The target was a bacterial PaaI family thioesterase: MKVNPEFFPLTQMAQRFVDQLAQCRRLGLTVLEASEHHVLIELPYSTELIGYPDTGVIHGGVITTLMDTACGSAVVSAIFQKYQSLEISPTLDLRVDYMKPAQPHKPVYGFAECYKLSSNIAFTRAIAYQDSIDDPIAHAVGSFMRISPEMVGDAFRQALMGEAVPSLGETDELK

The starting minibinder was: SPEVKQVRRMIEILINIVKKDAGSLAPDFINFMRLVAEDLKPFVKNDPKGSAMADELIELLREQ

Predicted starting complex, target first:
């Protein structure tokens, strides 16, 4: 599917963000749409992604990665458009409810929304689908820690290395 | 062109981010912004204002 020009140039920035994620290496993800309210990402079918050789069905872990990436991209896009700011927000939680396997030889689409931004947490939801968003493969809900541009280098690396993110009591709004 | 205006707006936002947070941006974040600026520059090559803005952003990022 071709990138929707209605959402340019935000799709280009979101695509560059996705391309920098090591977990998305070799997936060939294409950001088709990005706005303040949503992203739409295409995962092309590839035989390298098969979890069930007899049927050609792709691995469920790949669907999880697509949905996490779509949610994270939706957070970046929402913050950029709403606050004219650029934040990289690590995943706090992602819950995926799988409904059915993806049909082989067809792309999978991840549609995600950042539906609430608090001062310290972004809340997201996503749908994975193939032919219609009304016939989903999976649903996800997730939350992401908001980290300011000044903190993104140190706090983000600390979170990845297993150290605690900035204290919830200092700058957090948990209510 | 609507596309050119949207590209100028995104470049403007990125310039403002760099100026506001100068000296505190992480190297990987600076590199990400530089790649975005280079991706957008061709779309404003025939727009002197947009081209000058893209060049300003790239130079600001080099100074970080």
């Amino acid at each position: 599917m071709k990138v929707n020009p209605e959402f340019f140039p935000l799709t280009q920035m979101a695509q560059r963000f996705v391309d920098q994620l090591a977990q998305c290496r070799r997936l060939g993800l294409t950001v088709l749409e990005a706005s303040e309210h949503h992203v739409l990402i295409e995962l092309p079918y590839s035989t390298e992604l098969i979890g069930y050789p007899d049927t050609g069905v792709i691995h469920g872990g790949v669907i999880t990665t697509l949905m996490d990436t779509a949610c994270g991209s939706a957070v970046v896009s929402a913050i950029f458009q709403k606050y004219q700011s650029l934040e990289i927000s690590p995943t706090l939680d992602l819950r995926v409810d799988y409904m059915k396997p993806a049909q082989p030889h067809k792309p999978v689409y991840g549609f995600a929304e950042c539906y609430k931004l608090s001062s310290n947490i972004a809340f997201t939801r996503a749908i994975a689908y193939q032919d219609s968003i009304d016939d989903p493969i999976a649903h996800a809900v997730g939350s992401f820690m908001r980290i300011s541009p000044e903190m993104v280098g140190d706090a983000f690396r600390q979170a990845l290395m297993g150290e605690a993110v900035p204290s919830l009591g200092e700058t957090d709004e948990l209510k | 062109s609507p596309e050119v205006k949207q590209v100028r707006r995104m470049i403007e936002i990125l310039i403002n981010i760099v100026k506001k947070d100068a000296g505190s941006l992480a190297p990987d974040f600076i590199n990400f912004m530089r790649l975005v600026a280079e991706d957008l520059k061709p779309f404003v090559k025939n727009d002197p204002k947009g081209s000058a803005m893209a060049d300003e952003l790239i130079e600001l990022l080099r100074e970080q």

The structures and binding effects reported here, however plausible, were all predicted rather than measured.

The first variant carried P27T+L40K, in the binder's second helix. P27 had only grazed target R157, while L40 had rested against target Q12. With these edits introduced, the predicted verdict for binding was severe impairment. No reliable bound arrangement emerged. A lysine near target R16 may have brought charge repulsion, but the loss of the proline could also have mattered.

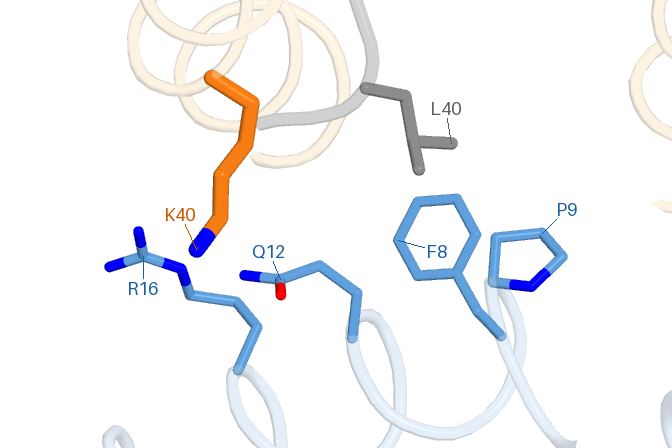
L40K overlaid on the parent's pose, with the old side chain gray, the new one orange, and target F8, P9, Q12 and R16 blue. These views use one predicted model apiece and draw its polar contacts as dashes; the text goes by what most predictions agree on, which may be fewer bonds.

Next came M10K, in the first helix, where the methionine had nestled among target P9, L10, M13 and F80. Predicted affinity after this edit was greatly reduced. The binder could not be placed with confidence, probably because burying a charge in such a greasy patch is costly.

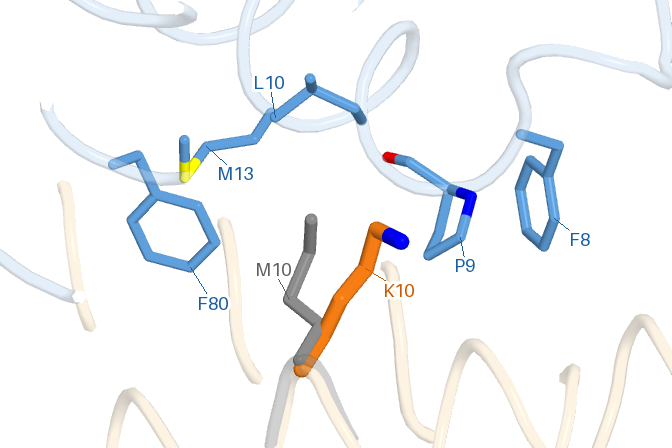
M10K overlaid on the parent's pose, beside target P9, L10, M13 and F80.

Q6M+V36I altered a glutamine in the first helix that had touched target P9 and a valine in the second that had touched target M13 and R16. Of the two, the parent sequence and this variant, neither was predicted to be the better binder. Both new side chains kept those partners, and gains and losses elsewhere may have cancelled out. The parent sequence stayed.

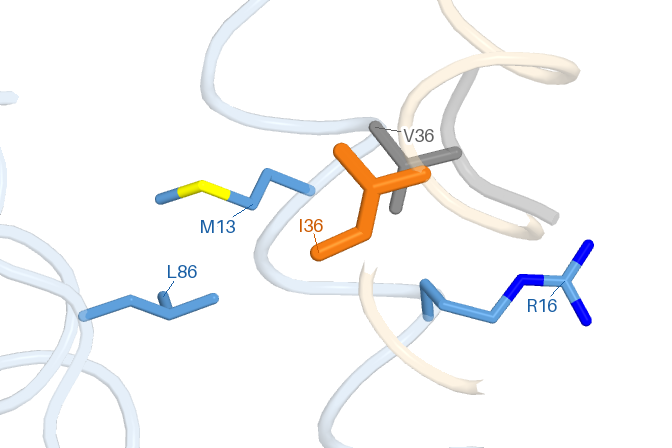
V36I with target M13, R16 and L86.

In I17F+F32L, the binder's I17 had lain along the target loop of Q84, S85 and L86, and its F32 had met target M13, R16, F17 and L86. The pair was predicted to render the binder far less potent at binding. No dependable complex was obtained. Phenylalanine might have crowded the loop, or leucine might have underfilled the ring's space.

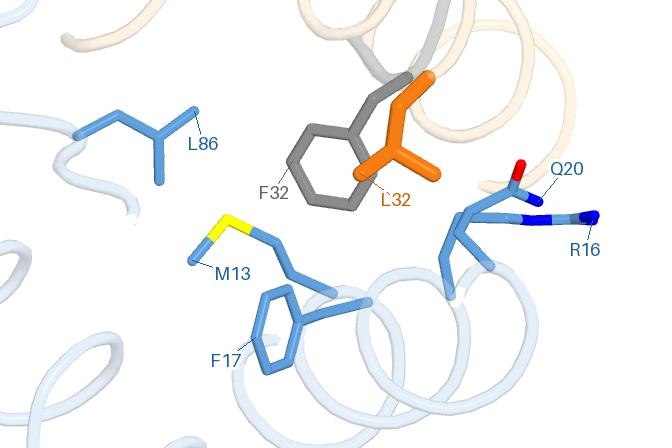
F32L overlaid on the parent's pose, among target M13, R16, F17, Q20 and L86.

Q6Y put an aromatic ring where the glutamine had leaned on target P9. With this edit, the binder was expected to hold the target much more loosely. Its placement became uncertain, perhaps because a rigid ring could not fit where flexible glutamine and methionine could.

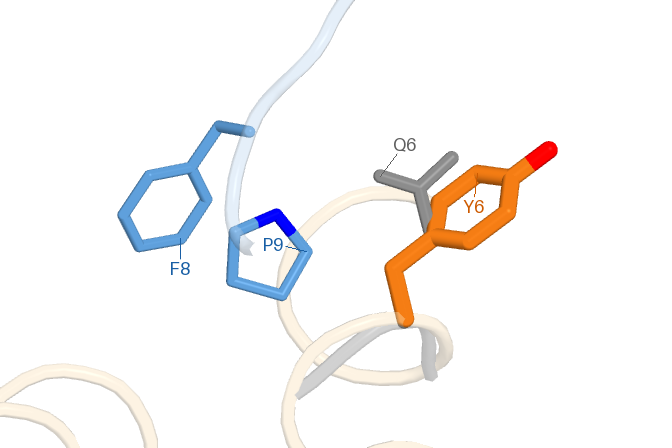
Q6Y overlaid on the parent's pose, near target F8 and P9.

F43Y added a hydroxyl to a ring in the second helix that had rested on target F8. Once it was introduced, the computed verdict was improvement, and F43Y entered the parent sequence. The tyrosine still touched target F8, so the contacts did not explain the gain.

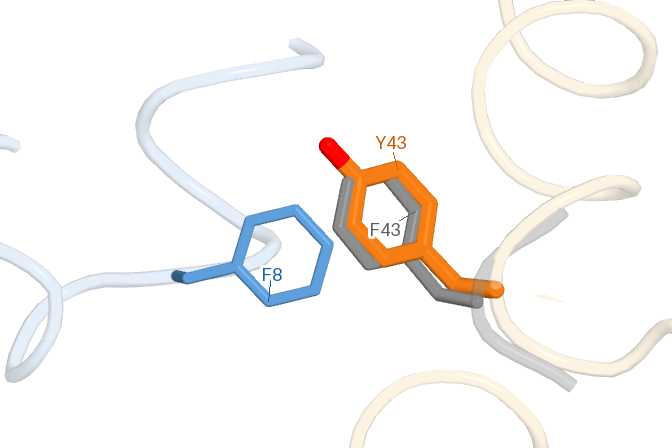
F43Y beside target F8.

I17L moved a branch of the first-helix side chain that had lain against target Q84, S85 and L86. Modelled affinity afterwards was reduced. Leucine reached the same residues, leaving the cause unclear, though the loop may have been sensitive to side-chain shape.

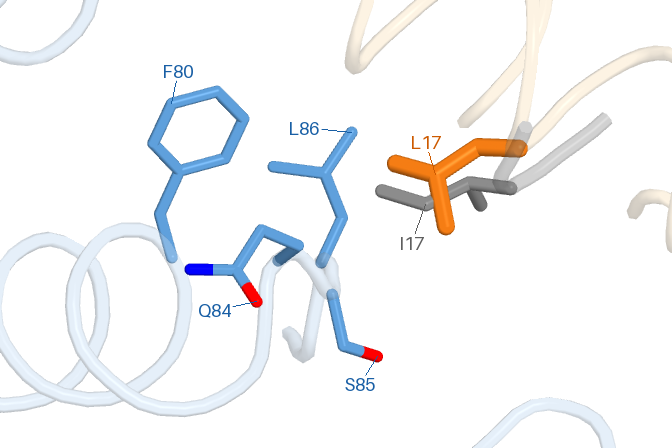
I17L with target F80, Q84, S85 and L86.

N31Q+D39E lengthened two side chains in the second helix. N31 had just brushed target Q20, whereas D39 had made a hydrogen bond to target Q12 and a salt bridge with target R16. Between parent sequence and variant, the better predicted binder was the parent, by far. The variant had no trustworthy bound structure. An extra methylene can misalign a salt bridge without changing the charge, although N31Q could have shared the blame.

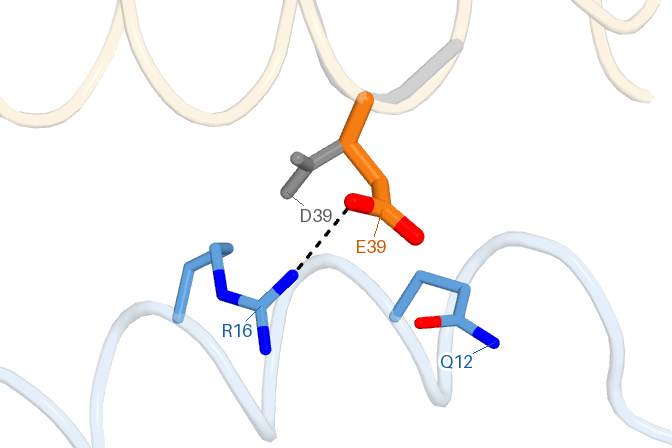
D39E with target Q12 and R16.

I13V+I17V shortened two isoleucines in the first helix. I13 had touched target F80 and Q84, and I17 the target loop from Q84 to L86. Together the edits left the binder much less potent in predicted binding. V13 kept its partners, but V17 scarcely reached target L86, suggesting that lost contact with the loop contributed.

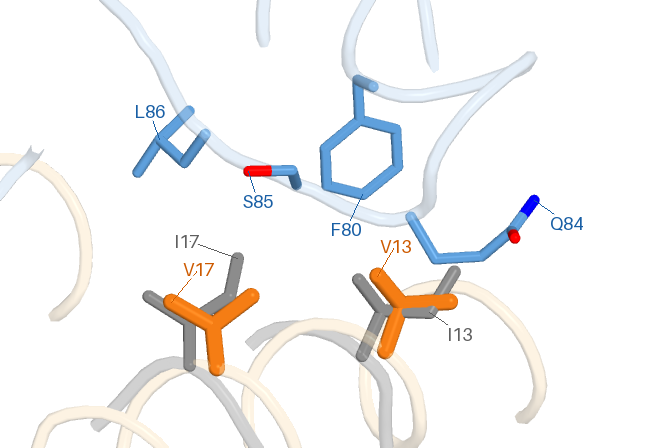
I13V+I17V with target F80, Q84, S85 and L86.

V7M+A26V enlarged V7, which had sat against target F8 and P9, and A26, a binder loop residue that had skimmed target R157. This variant was modelled as binding far more loosely. M7 kept the same partners, and V26 now met target V152. The contacts offered no clear explanation, though crowding at either site was possible.

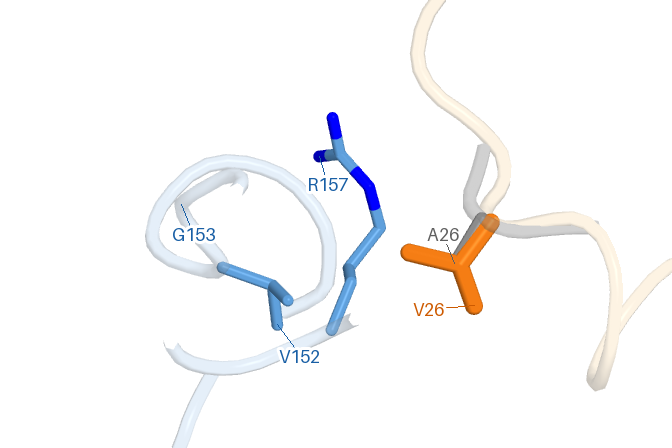
A26V with target V152, G153 and R157.

I17Q+S24K replaced the isoleucine beside target Q84, S85 and L86, along with a binder loop serine that had lacked any lasting contact. With both introduced, the predicted verdict was a large improvement, and both joined the parent sequence. Q17 hydrogen-bonded to target S85 and the backbone of target L86, while K24 lay against target E150. Binder L14, D21 and D28 picked up target L86, P149 and F156 respectively, although F32 lost target M13 and M33 lost target L86. Loops often leave polar groups available, which an amide can satisfy and a hydrocarbon cannot, and lysine plausibly suited its acidic neighbor. Neither edit was tried alone, so the credit could not be divided.

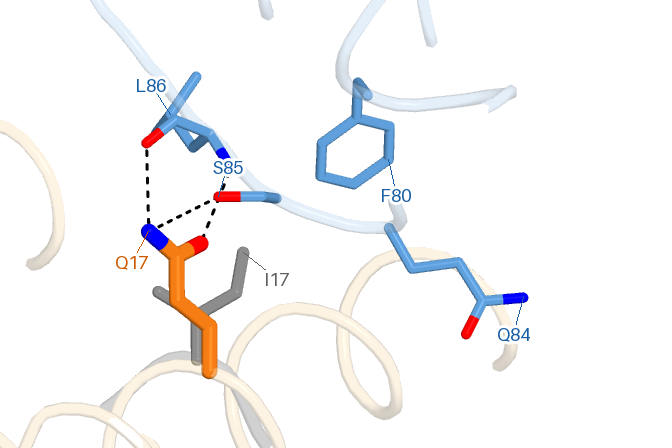
I17Q with target F80, Q84, S85 and L86.

Y43I removed the ring that had lain on target F8. Predicted affinity after this edit was essentially unchanged, and the tyrosine was retained. I43 made no persistent contact, and binder D39 no longer packed against target Q12. The ring seemed dispensable here, perhaps because the newer contacts elsewhere held the binder in place.

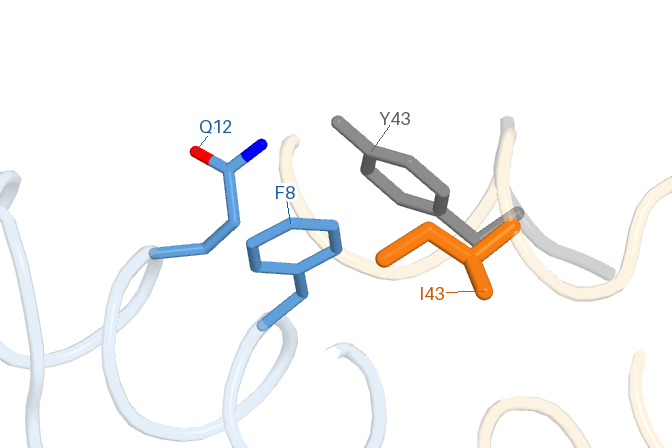
Y43I with target F8 and Q12.

V7A+E63Q trimmed the first-helix valine, then touching target P9, and neutralized a third-helix glutamate with no regular target partner. Of the two sequences, the better predicted binder was the variant, which became the parent sequence. A7 still touched target P9, binder E3 now reached it too, and binder Q6 settled against target L10 with a hydrogen bond to its backbone. The smaller residue may have let the helix sit closer, though the charge change could also have helped.

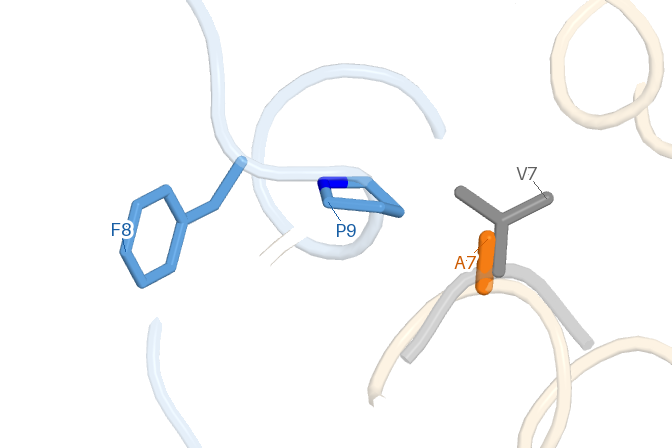
V7A with target F8 and P9.

E3A+Q6M changed two first-helix residues that had both touched target F8 and P9, with Q6 also bonding to the backbone of target L10. The edits were predicted to leave the binder about equally potent, and were not kept. A3 retained target P9, while M6 lost the hydrogen bond and lay against target E6, F7 and P9. Binder P2 gained target E6, and binder Y43 switched a hydrogen bond from the backbone of target F7 to target Q12. These exchanges apparently balanced.

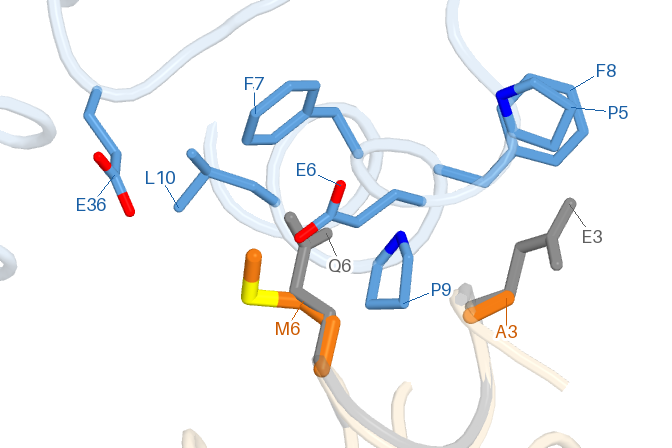
E3A+Q6M with target E6, F7, F8, P9 and L10.

P42I replaced a second-helix proline that had hardly reached target V3. This variant was expected to bind much like the parent sequence, which stayed. I42 made fuller contact with target V3, and binder D39 gained a hydrogen bond to target Q12 and packing against target R16. Possibly offsetting this, binder V36 lost target R16 and binder L40 lost target P9.

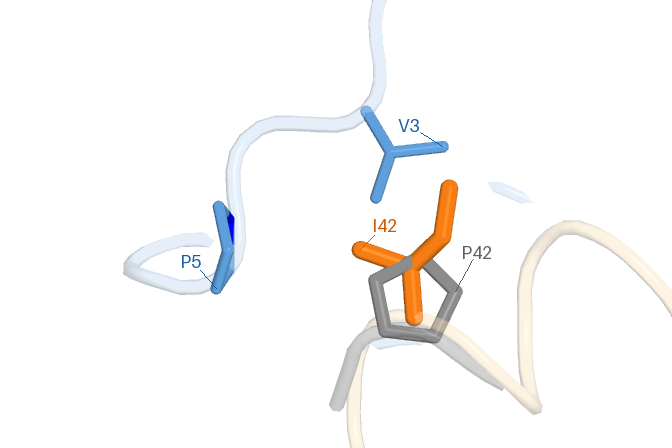
P42I with target V3 and P5.

Q6M on its own replaced the glutamine that had touched target F8, P9 and L10 and bonded to the L10 backbone. With it introduced, the computed verdict was no real change, and glutamine stayed. Methionine lay against target P9 and L10, so nonpolar packing may have made up for the hydrogen bond.

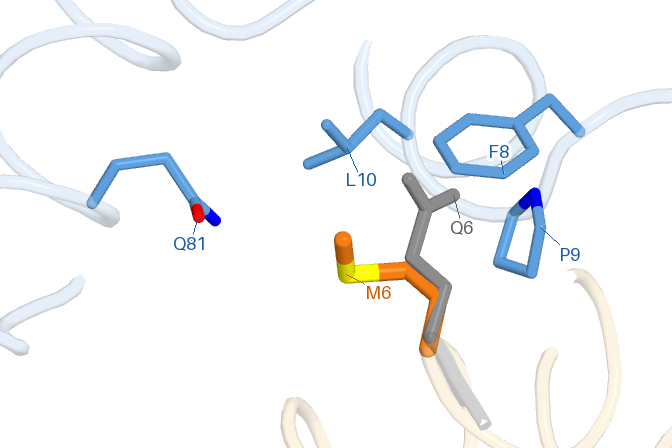
Q6M with target F8, P9, L10 and Q81.

The best design overall carried V7A+I17Q+S24K+F43Y+E63Q and was predicted to bind far better than the start, through a confidently modelled interface: SPEVKQARRMIEILINQVKKDAGKLAPDFINFMRLVAEDLKPYVKNDPKGSAMADELIELLRQQ

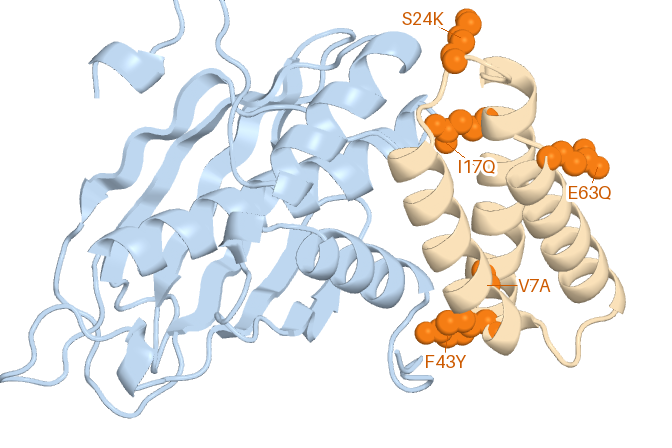
The final complex, with the target pale blue, the binder pale orange, and side chains that differ from the start as orange spheres.

So what did this target want? The predictions favored a hydrophobic center, with binder M10 against target P9, L10, M13 and F80, binder I13 and L14 on target F80, and binder F29 and F32 on target L86 and F156. Around it, they favored designs with an amide at binder position 17 for the target's S85 and L86 loop, a lysine at 24 near target E150, an aspartate at 39 for target R16, and a small residue at 7. The evidence for these four came from paired edits. Tyrosine was preferred to phenylalanine at binder position 43, though isoleucine later did about as well, and there was room for methionine at 6 and isoleucine at 36 or 42.

The predictions argued against lysine at binder position 10, tyrosine at 6 and leucine at 17. They also disfavored P27T+L40K, I17F+F32L, N31Q+D39E, I13V+I17V and V7M+A26V, several of which changed little more than side-chain size.